# Mutating a minibinder against a Bacteroidota cupin protein

The target was a cupin type-1 domain-containing protein from Bacteroidota.

Target sequence: MERANTNPHIINFVLKRNGNFPNNKLPVLIYRNAISLPAQKNKAANTTQQLFLRNGWSNSWRNGIYDFHHYHSNTHECMAICNGFANIILGGPNGKRIKIKQGDVIILPAGVGHKCTTKSEDFLVVGAYPQGKDYDTNTGTTEEYKNAIKLIRKIPIPKNDPVFGNQGFLKSYWK

Starting binder: VLPEDYTMQDFFEAAKKMNPKHKELFNALFALYKKLHRDGDDSDAGQKLVKAAFRELLRRAAE

The two are predicted to dock like this:
């Protein structure tokens, strides 16, 4: 059974447009050590998918983070690190470098670039989307950018924090 | 030269120079790559096969 840490360390920052990576005026949120997960990675992933689903974040997957810069233009995304650790770049090329590890949760606004640069051998992530949106994958072309900026502004603020539900921290940061 | 350690990022950069027919095949391989990720298939065999297909496509595109 999972337990959300009721007092997580929350990192937040805004990423400005970076070339063909639109990013977003909404901040990226990183909840450090936000979920106490089972040590066995498959159990950790199961627990995480159930938590996200209960909070309205679904259409989930379990895998790593792509090793190329990409963004989703039609939905927000959350990711929980279920096992291991990685270094990632947020916001597109030359963007913000962040280390993430088991227990961390990342909430990405639509349009925010992300790429995994290095990872531990058993690195495992669960990703999910508000209302189970069927996400796109954009790689940074000019045509993608032009379409993405139209879609991003239409995406509603999710009703629930993926970890903490209707009383969670998401609404404090995403307005 | 196509090193064995080519990343997907490297494949995207190389694909920018492809003619339309090679880009169509590249996009089909990319769709398969995304589906394997979505389905949770981290198997070495599946990912190695798709990356080998990308490398072969780039080799042919350079001829």
């Amino acid at each position: 059974m999972e337990r959300a840490n009721t007092n997580p360390h929350i990192i937040n920052f805004v990423l400005k447009r970076n070339g063909n990576f639109p990013n977003n005026k909404l901040p990226v949120l990183i909840y450090r050590n936000a979920i106490s997960l089972p040590a066995q990675k498959n159990k950790a992933a199961n627990t995480t998918q159930q938590l996200f689903l209960r909070n309205g974040w679904s259409n989930s997957w379990r895998n790593g983070i792509y090793d190329f810069h990409h963004y989703h233009s039609n939905t927000h995304e959350c990711m929980a690190i279920c096992n291991g650790f990685a270094n990632i770049i947020l916001g597109g090329p030359n963007g913000k470098r962040i280390k993430i590890k088991q227990g961390d949760v990342i909430i990405l606004p639509a349009g925010v670039g992300h790429k995994c640069t290095t990872k531990s051998e058993d690195f495992l992530v669960v990703g999910a989307y508000p209302q189970g949106k069927d996400y796109d994958t954009n790689t940074g072309t000019t045509e993608e950018y032009k379409n993405a900026i139209k879609l991003i502004r239409k995406i509603p603020i999710p009703k629930n924090d993926p970890v903490f539900g209707n009383q969670g921290f998401l609404k404090s940061y995403w307005k | 030269v196509l090193p064995e350690d080519y990343t997907m990022q490297d494949f995207f950069e190389a694909a920018k120079k492809m003619n339309p027919k090679h880009k169509e095949l590249f996009n089909a391989l990319f769709a398969l790559y995304k589906k394997l990720h979505r389905d949770g298939d981290d198997s070495d065999a599946g990912q190695k096969l798709v990356k080998a297909a990308f490398r072969e496509l780039l080799r042919r595109a350079a001829e």

All structures and changes in binding described here were computed, not measured.

## Around the target's Tyr66 and Phe68

Step 1 changed the binder's tyrosine 33 to tryptophan, lysine 34 to phenylalanine and histidine 37 to leucine, and predicted binding deteriorated sharply versus the starting baseline. In helix 2, Tyr33 had packed against the target's Tyr66, and Lys34 against Thr137. His37 had rested on the target's Trp61, Asn63 and Tyr66, hydrogen bonding to Asn63 through its own backbone and also to the backbone of Gly64. The variant had no reliable placement, and no single mutation could be blamed.

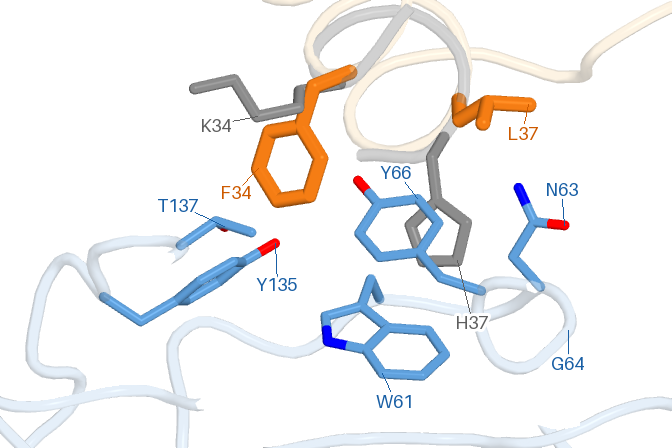
Histidine 37 to leucine and lysine 34 to phenylalanine on the earlier pose near Trp61, Tyr66 and Thr137, with old side chains gray, new ones orange and target residues blue. In every panel, a dashed line is a polar contact in that particular model; the description keeps to bonds found in a majority of the models.

In step 2, phenylalanine 12 to tryptophan, tyrosine 33 to glutamine and aspartate 42 to serine seemed to hurt predicted binding badly. Phe12, in helix 1, had packed against the target's Phe68 and Thr139, while the loop residue Asp42 only grazed Asn63. No convincing complex emerged, perhaps because one packing ring grew while another was removed.

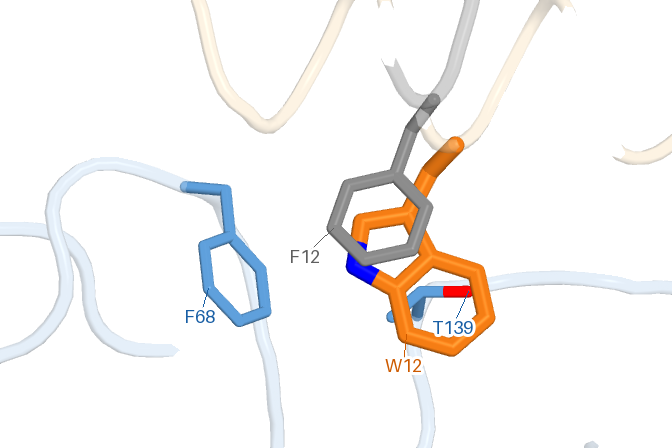
Phenylalanine 12 to tryptophan beside the target's Phe68 and Thr139.

Step 3 paired phenylalanine 12 to glutamate with tyrosine 33 to leucine, and the predicted verdict was a severely impaired binder. Its position on the target became uncertain. Burying a carboxylate against the target's Phe68 would be costly, though losing the ring beside Tyr66 may also have mattered.

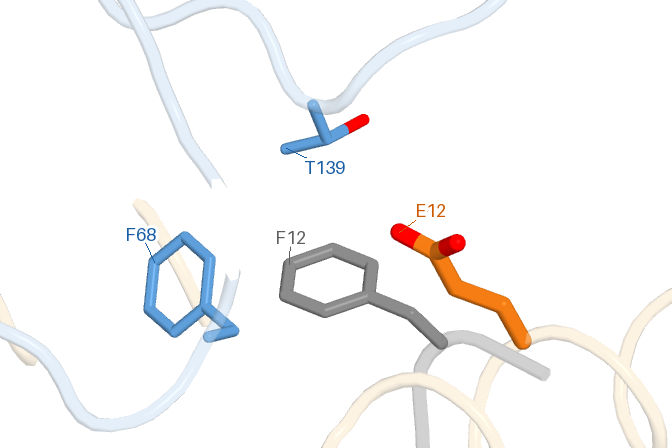
Phenylalanine 12 to glutamate on the earlier pose, by the target's Phe68 and Thr139.

Step 4, phenylalanine 12 to tyrosine alone, was predicted to bind far more loosely than the baseline. One added hydroxyl left the binder without a dependable pose, suggesting that the space by the target's Phe68 and Thr139 tolerated little extra length or polarity.

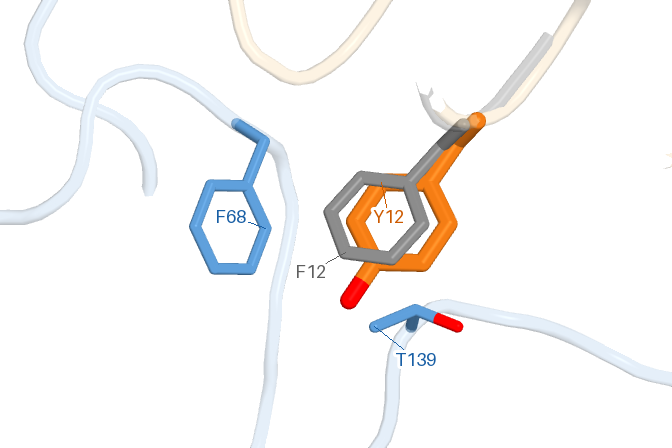
Phenylalanine 12 to tyrosine on the earlier pose, next to the target's Phe68 and Thr139.

## The target's Asn59 and Thr139 loops

With step 5, arginine 38 to valine, predicted binding fell steeply. Arg38 had reached from helix 2 to hydrogen bond with the target's Asn59. Valine's short, nonpolar side chain cannot do that, which plausibly explained why the binder no longer docked convincingly.

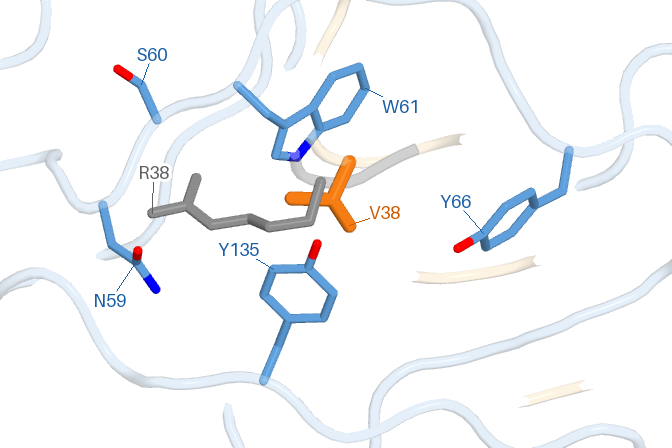
Arginine 38 to valine near the target's Asn59, Trp61 and Tyr135.

Step 6, threonine 7 to isoleucine with phenylalanine 12 to alanine, appeared to weaken modelled binding. The binder's loop residue 7 skimmed the target's Asp67 either way. Ala12, probably too small, lost the packing against Phe68 and Thr139, and the binder's Arg38 also let go of Asn59.

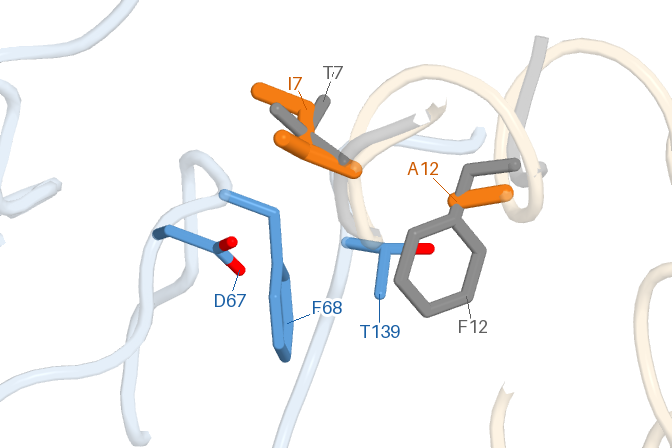
Phenylalanine 12 to alanine and threonine 7 to isoleucine, with the target's Asp67, Phe68 and Thr139.

For step 7, lysine 16 to arginine with asparagine 27 to aspartate, the prediction was an improved binder, which became the baseline. Lys16 in helix 1 had made no lasting contact, whereas Arg16 brushed the target's Thr139, Gly140 and Thr141. Position 27 in helix 2 stayed out of contact, and Arg38 gained a hydrogen bond to the backbone of the target's Asn59. Either mutation could have contributed.

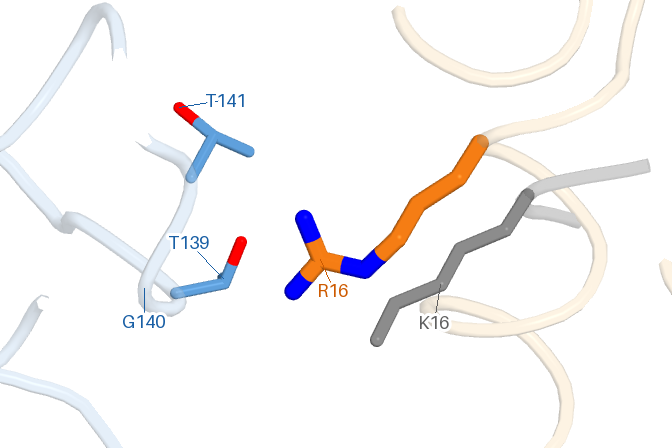
Lysine 16 to arginine alongside the target's Thr139, Gly140 and Thr141.

Step 8 combined phenylalanine 12 to alanine, arginine 16 to lysine and lysine 34 to alanine, and was expected to bind much more loosely than the baseline. No trustworthy pose remained. Both alanines removed side chains that had packed on the target's loops, at Phe68, Thr139 and Thr137, while the reversion gave up Arg16's light touch.

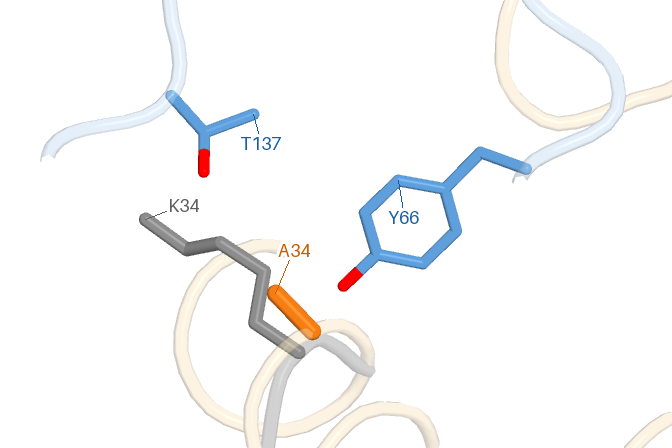
Lysine 34 to alanine on the earlier pose, near the target's Tyr66 and Thr137.

## Helices 1 and 2 at the interface

In step 9, phenylalanine 30 to tyrosine, leucine 36 to tryptophan and arginine 38 to lysine, all in helix 2, made predicted binding drop heavily. Phe30 had shared the target's Phe68 and Thr139 with Phe12, Leu36 had grazed Asn63, and Arg38 had hydrogen bonded to Asn59. The variant could not be placed reliably. Added bulk or lysine's more limited hydrogen bonding could have been responsible.

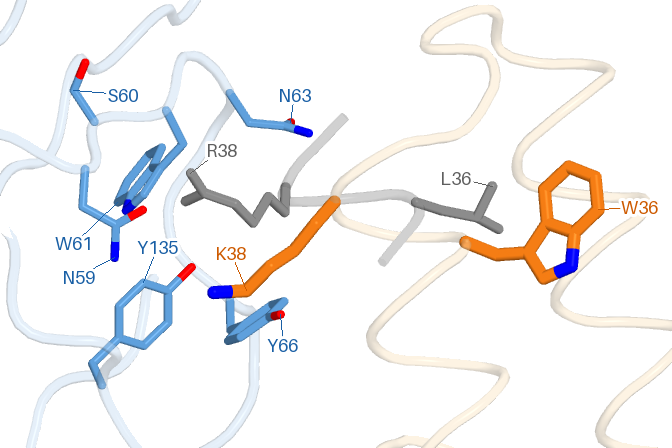
Arginine 38 to lysine and leucine 36 to tryptophan on the earlier pose, by the target's Asn59, Trp61 and Asn63.

Step 10, glutamine 9 to leucine with histidine 37 to threonine, looked very damaging to modelled binding. Gln9 in helix 1 had packed on the target's Phe68 and hydrogen bonded to the backbone of His69. Leucine lacks that polar tip, and threonine was probably too short to span Trp61, Asn63 and Tyr66 as His37 had. The pose became doubtful.

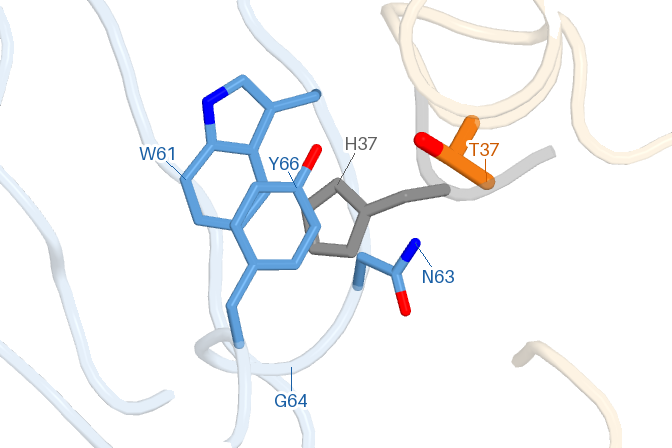
Histidine 37 to threonine among the target's Trp61, Asn63, Gly64 and Tyr66.

Step 11, phenylalanine 12 to leucine, gave a better predicted binder and was carried forward. Leu12 still packed against the target's Phe68 and Thr139, so a compact hydrophobic side chain apparently sufficed. Meanwhile the binder's Arg38 traded Asn59 for a salt bridge with Asp134 and hydrogen bonds to Tyr135, hinting that the binder had settled a little differently.

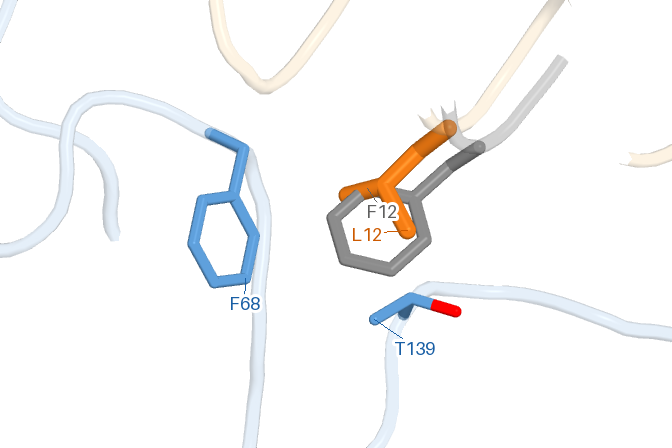
Phenylalanine 12 to leucine against the target's Phe68 and Thr139.

Step 12, glutamine 9 to methionine, was predicted to be far looser than the baseline. Met9 only skimmed the target's Phe68 and lost the hydrogen bond to His69, while the binder's Arg38 lost its bond to the Tyr135 backbone. Methionine is similar in length, so the amide seemed to be what counted.

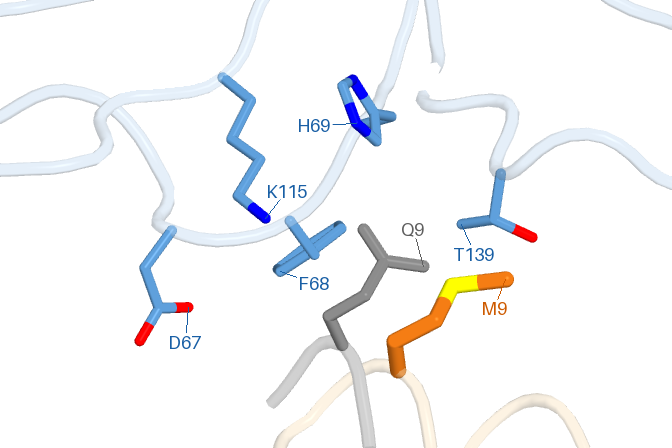
Glutamine 9 to methionine near the target's Asp67, Phe68 and His69.

Step 13 made leucine 36 to alanine and histidine 37 to leucine, and computed binding worsened greatly. Ala36 lost its slight contact with the target's Asn63. Leu37 packed on Tyr66 and Phe68 but gave up Trp61, Asn63 and Gly64, hydrogen bonds included. The binder's Tyr33 also left Tyr66, and its Lys51 lost a salt bridge to Asp67. Hydrophobic packing apparently could not replace that polar network.

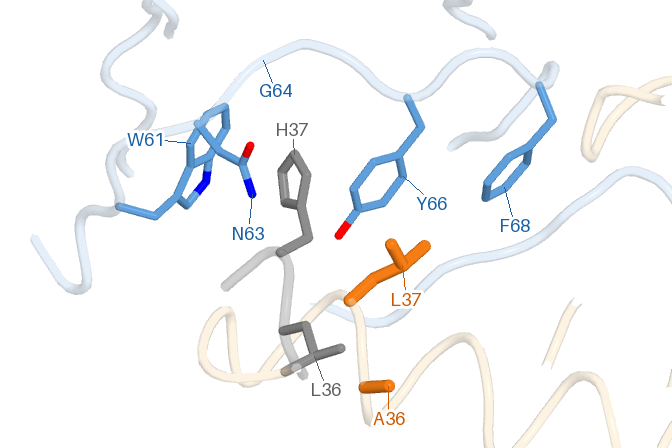
Histidine 37 to leucine and leucine 36 to alanine, with the target's Trp61, Asn63, Tyr66 and Phe68.

## The binder's periphery and position 38

Step 14, phenylalanine 11 to valine with aspartate 41 to glycine, seemed to help predicted binding and became the baseline. Neither position, in helix 1 and a loop respectively, steadily touched the target before or after. Arg38 swung from the target's Asp134 and Tyr135 back to Asn59, but the contacts did not explain the gain.

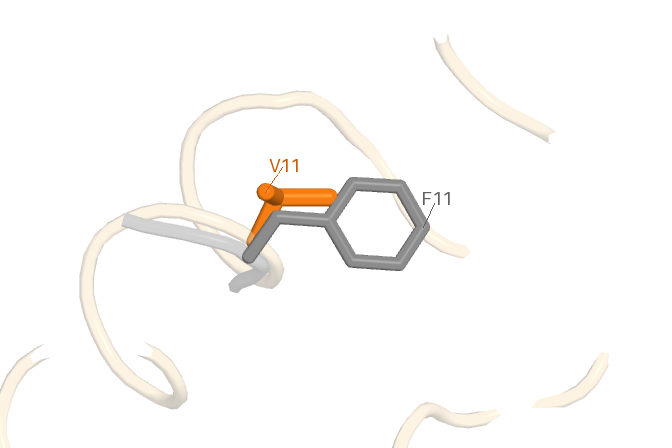
Phenylalanine 11 to valine, with no target residue close enough to draw.

Step 15, glutamine 47 to tyrosine, yielded a roughly equivalent predicted binder and was not kept. Neither side chain at this helix 3 position held a contact with the target.

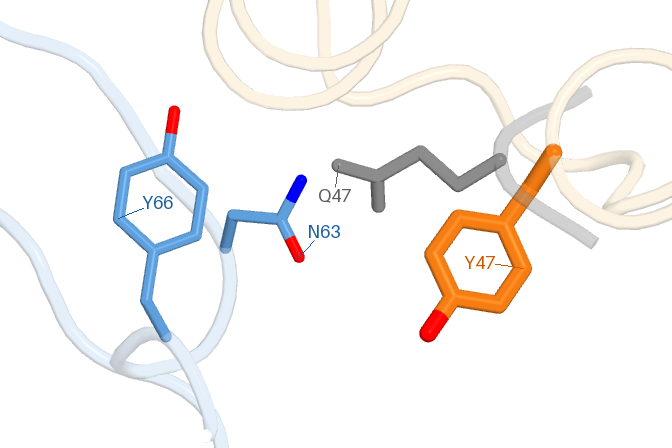
Glutamine 47 to tyrosine, with the target's Asn63 and Tyr66.

Step 16, arginine 38 to tyrosine, was expected to bind much more weakly than the baseline. Arg38 had packed on the target's Asn59 and hydrogen bonded to both it and the Ser60 backbone. No credible pose survived, perhaps because a rigid, neutral ring could not imitate a flexible, charged hydrogen-bond donor.

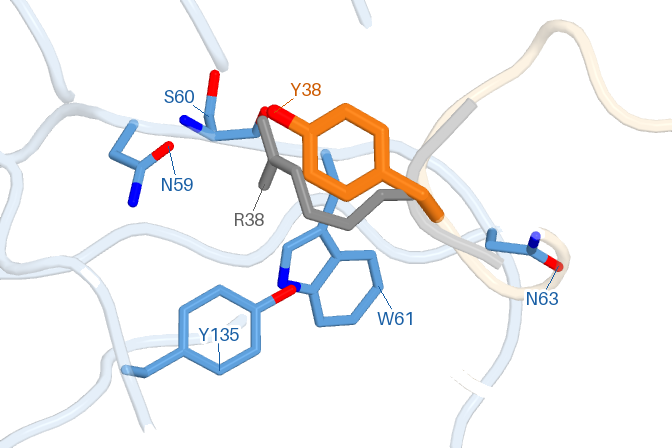
Arginine 38 to tyrosine on the earlier pose, near the target's Asn59, Ser60 and Trp61.

In step 17, methionine 18 to leucine, serine 43 to glycine and phenylalanine 54 to leucine improved predicted binding, and all were kept. Positions 18, in a loop, and 54, in helix 3, stayed out of contact, and the loop residue Gly43 lost serine's faint touch on the target's Asn63. The binder's Gln47 now hydrogen bonded to Asn63, and Arg38 exchanged its Asn59 backbone bond for a salt bridge to Asp134. The benefit was presumably indirect.

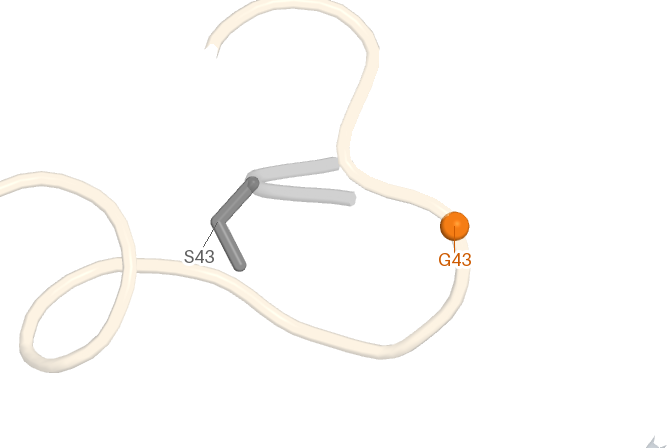
Serine 43 to glycine, with the old binder laid onto the new pose and no target residue near enough to show.

Step 18, arginine 38 to methionine with lysine 51 to leucine, was predicted to be looser than the baseline. Met38 packed on the target's Asn59, Trp61 and Tyr135 but lost arginine's hydrogen bond and salt bridge, which probably mattered more. Leu51 in helix 3 no longer grazed Asp67. The binder's Arg16 gained a hydrogen bond to the Thr139 backbone, while Met8 and Gln47 lost theirs to Asp67 and Asn63.

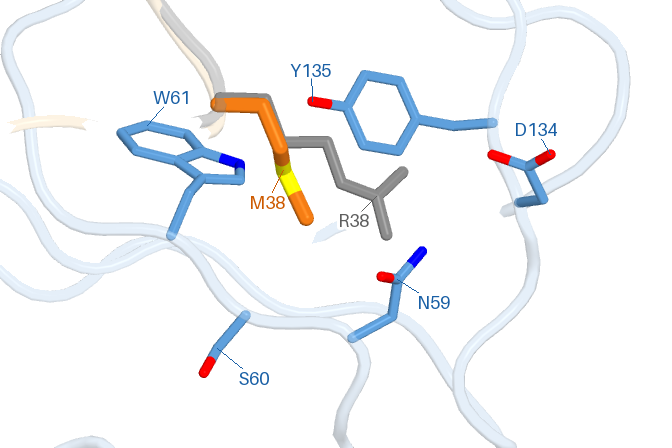
Arginine 38 to methionine among the target's Asn59, Trp61, Asp134 and Tyr135.

## The whole interface

The best design came from step 17 and retained the mutations of steps 7, 11 and 14. It had a confidently modelled interface and far better predicted binding than the start.

Final binder: VLPEDYTMQDVLEAARKLNPKHKELFDALFALYKKLHRDGGDGDAGQKLVKAALRELLRRAAE

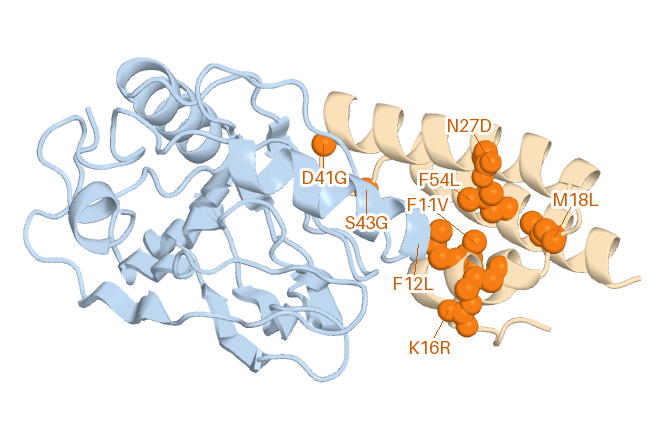
The final complex, with the target pale blue, the binder pale orange and changed side chains as orange spheres.

The predictions favored covering the target's Phe68 with the binder's Met8, Gln9, Leu12 and Phe30. Position 12 did best with leucine, while tyrosine and the variants carrying alanine, glutamate or tryptophan fared worse. Position 9 seemed to need an amide for the target's His69 backbone.

In helix 2, they favored His37 against the target's Trp61, Asn63, Gly64 and Tyr66, and Arg38 reaching Asn59 and Asp134. Tyr33 on Tyr66 and Lys34 on Thr137 looked worth keeping, although these, like His37 and Phe30, were never mutated alone. At the edge, the binder's Asp42 paired with the target's Lys41, and its Gln47 with Asn63.

Above all, the predictions argued against trading the polar side chains at binder positions 9, 37 and 38 for hydrophobic ones, or crowding the target's Phe68.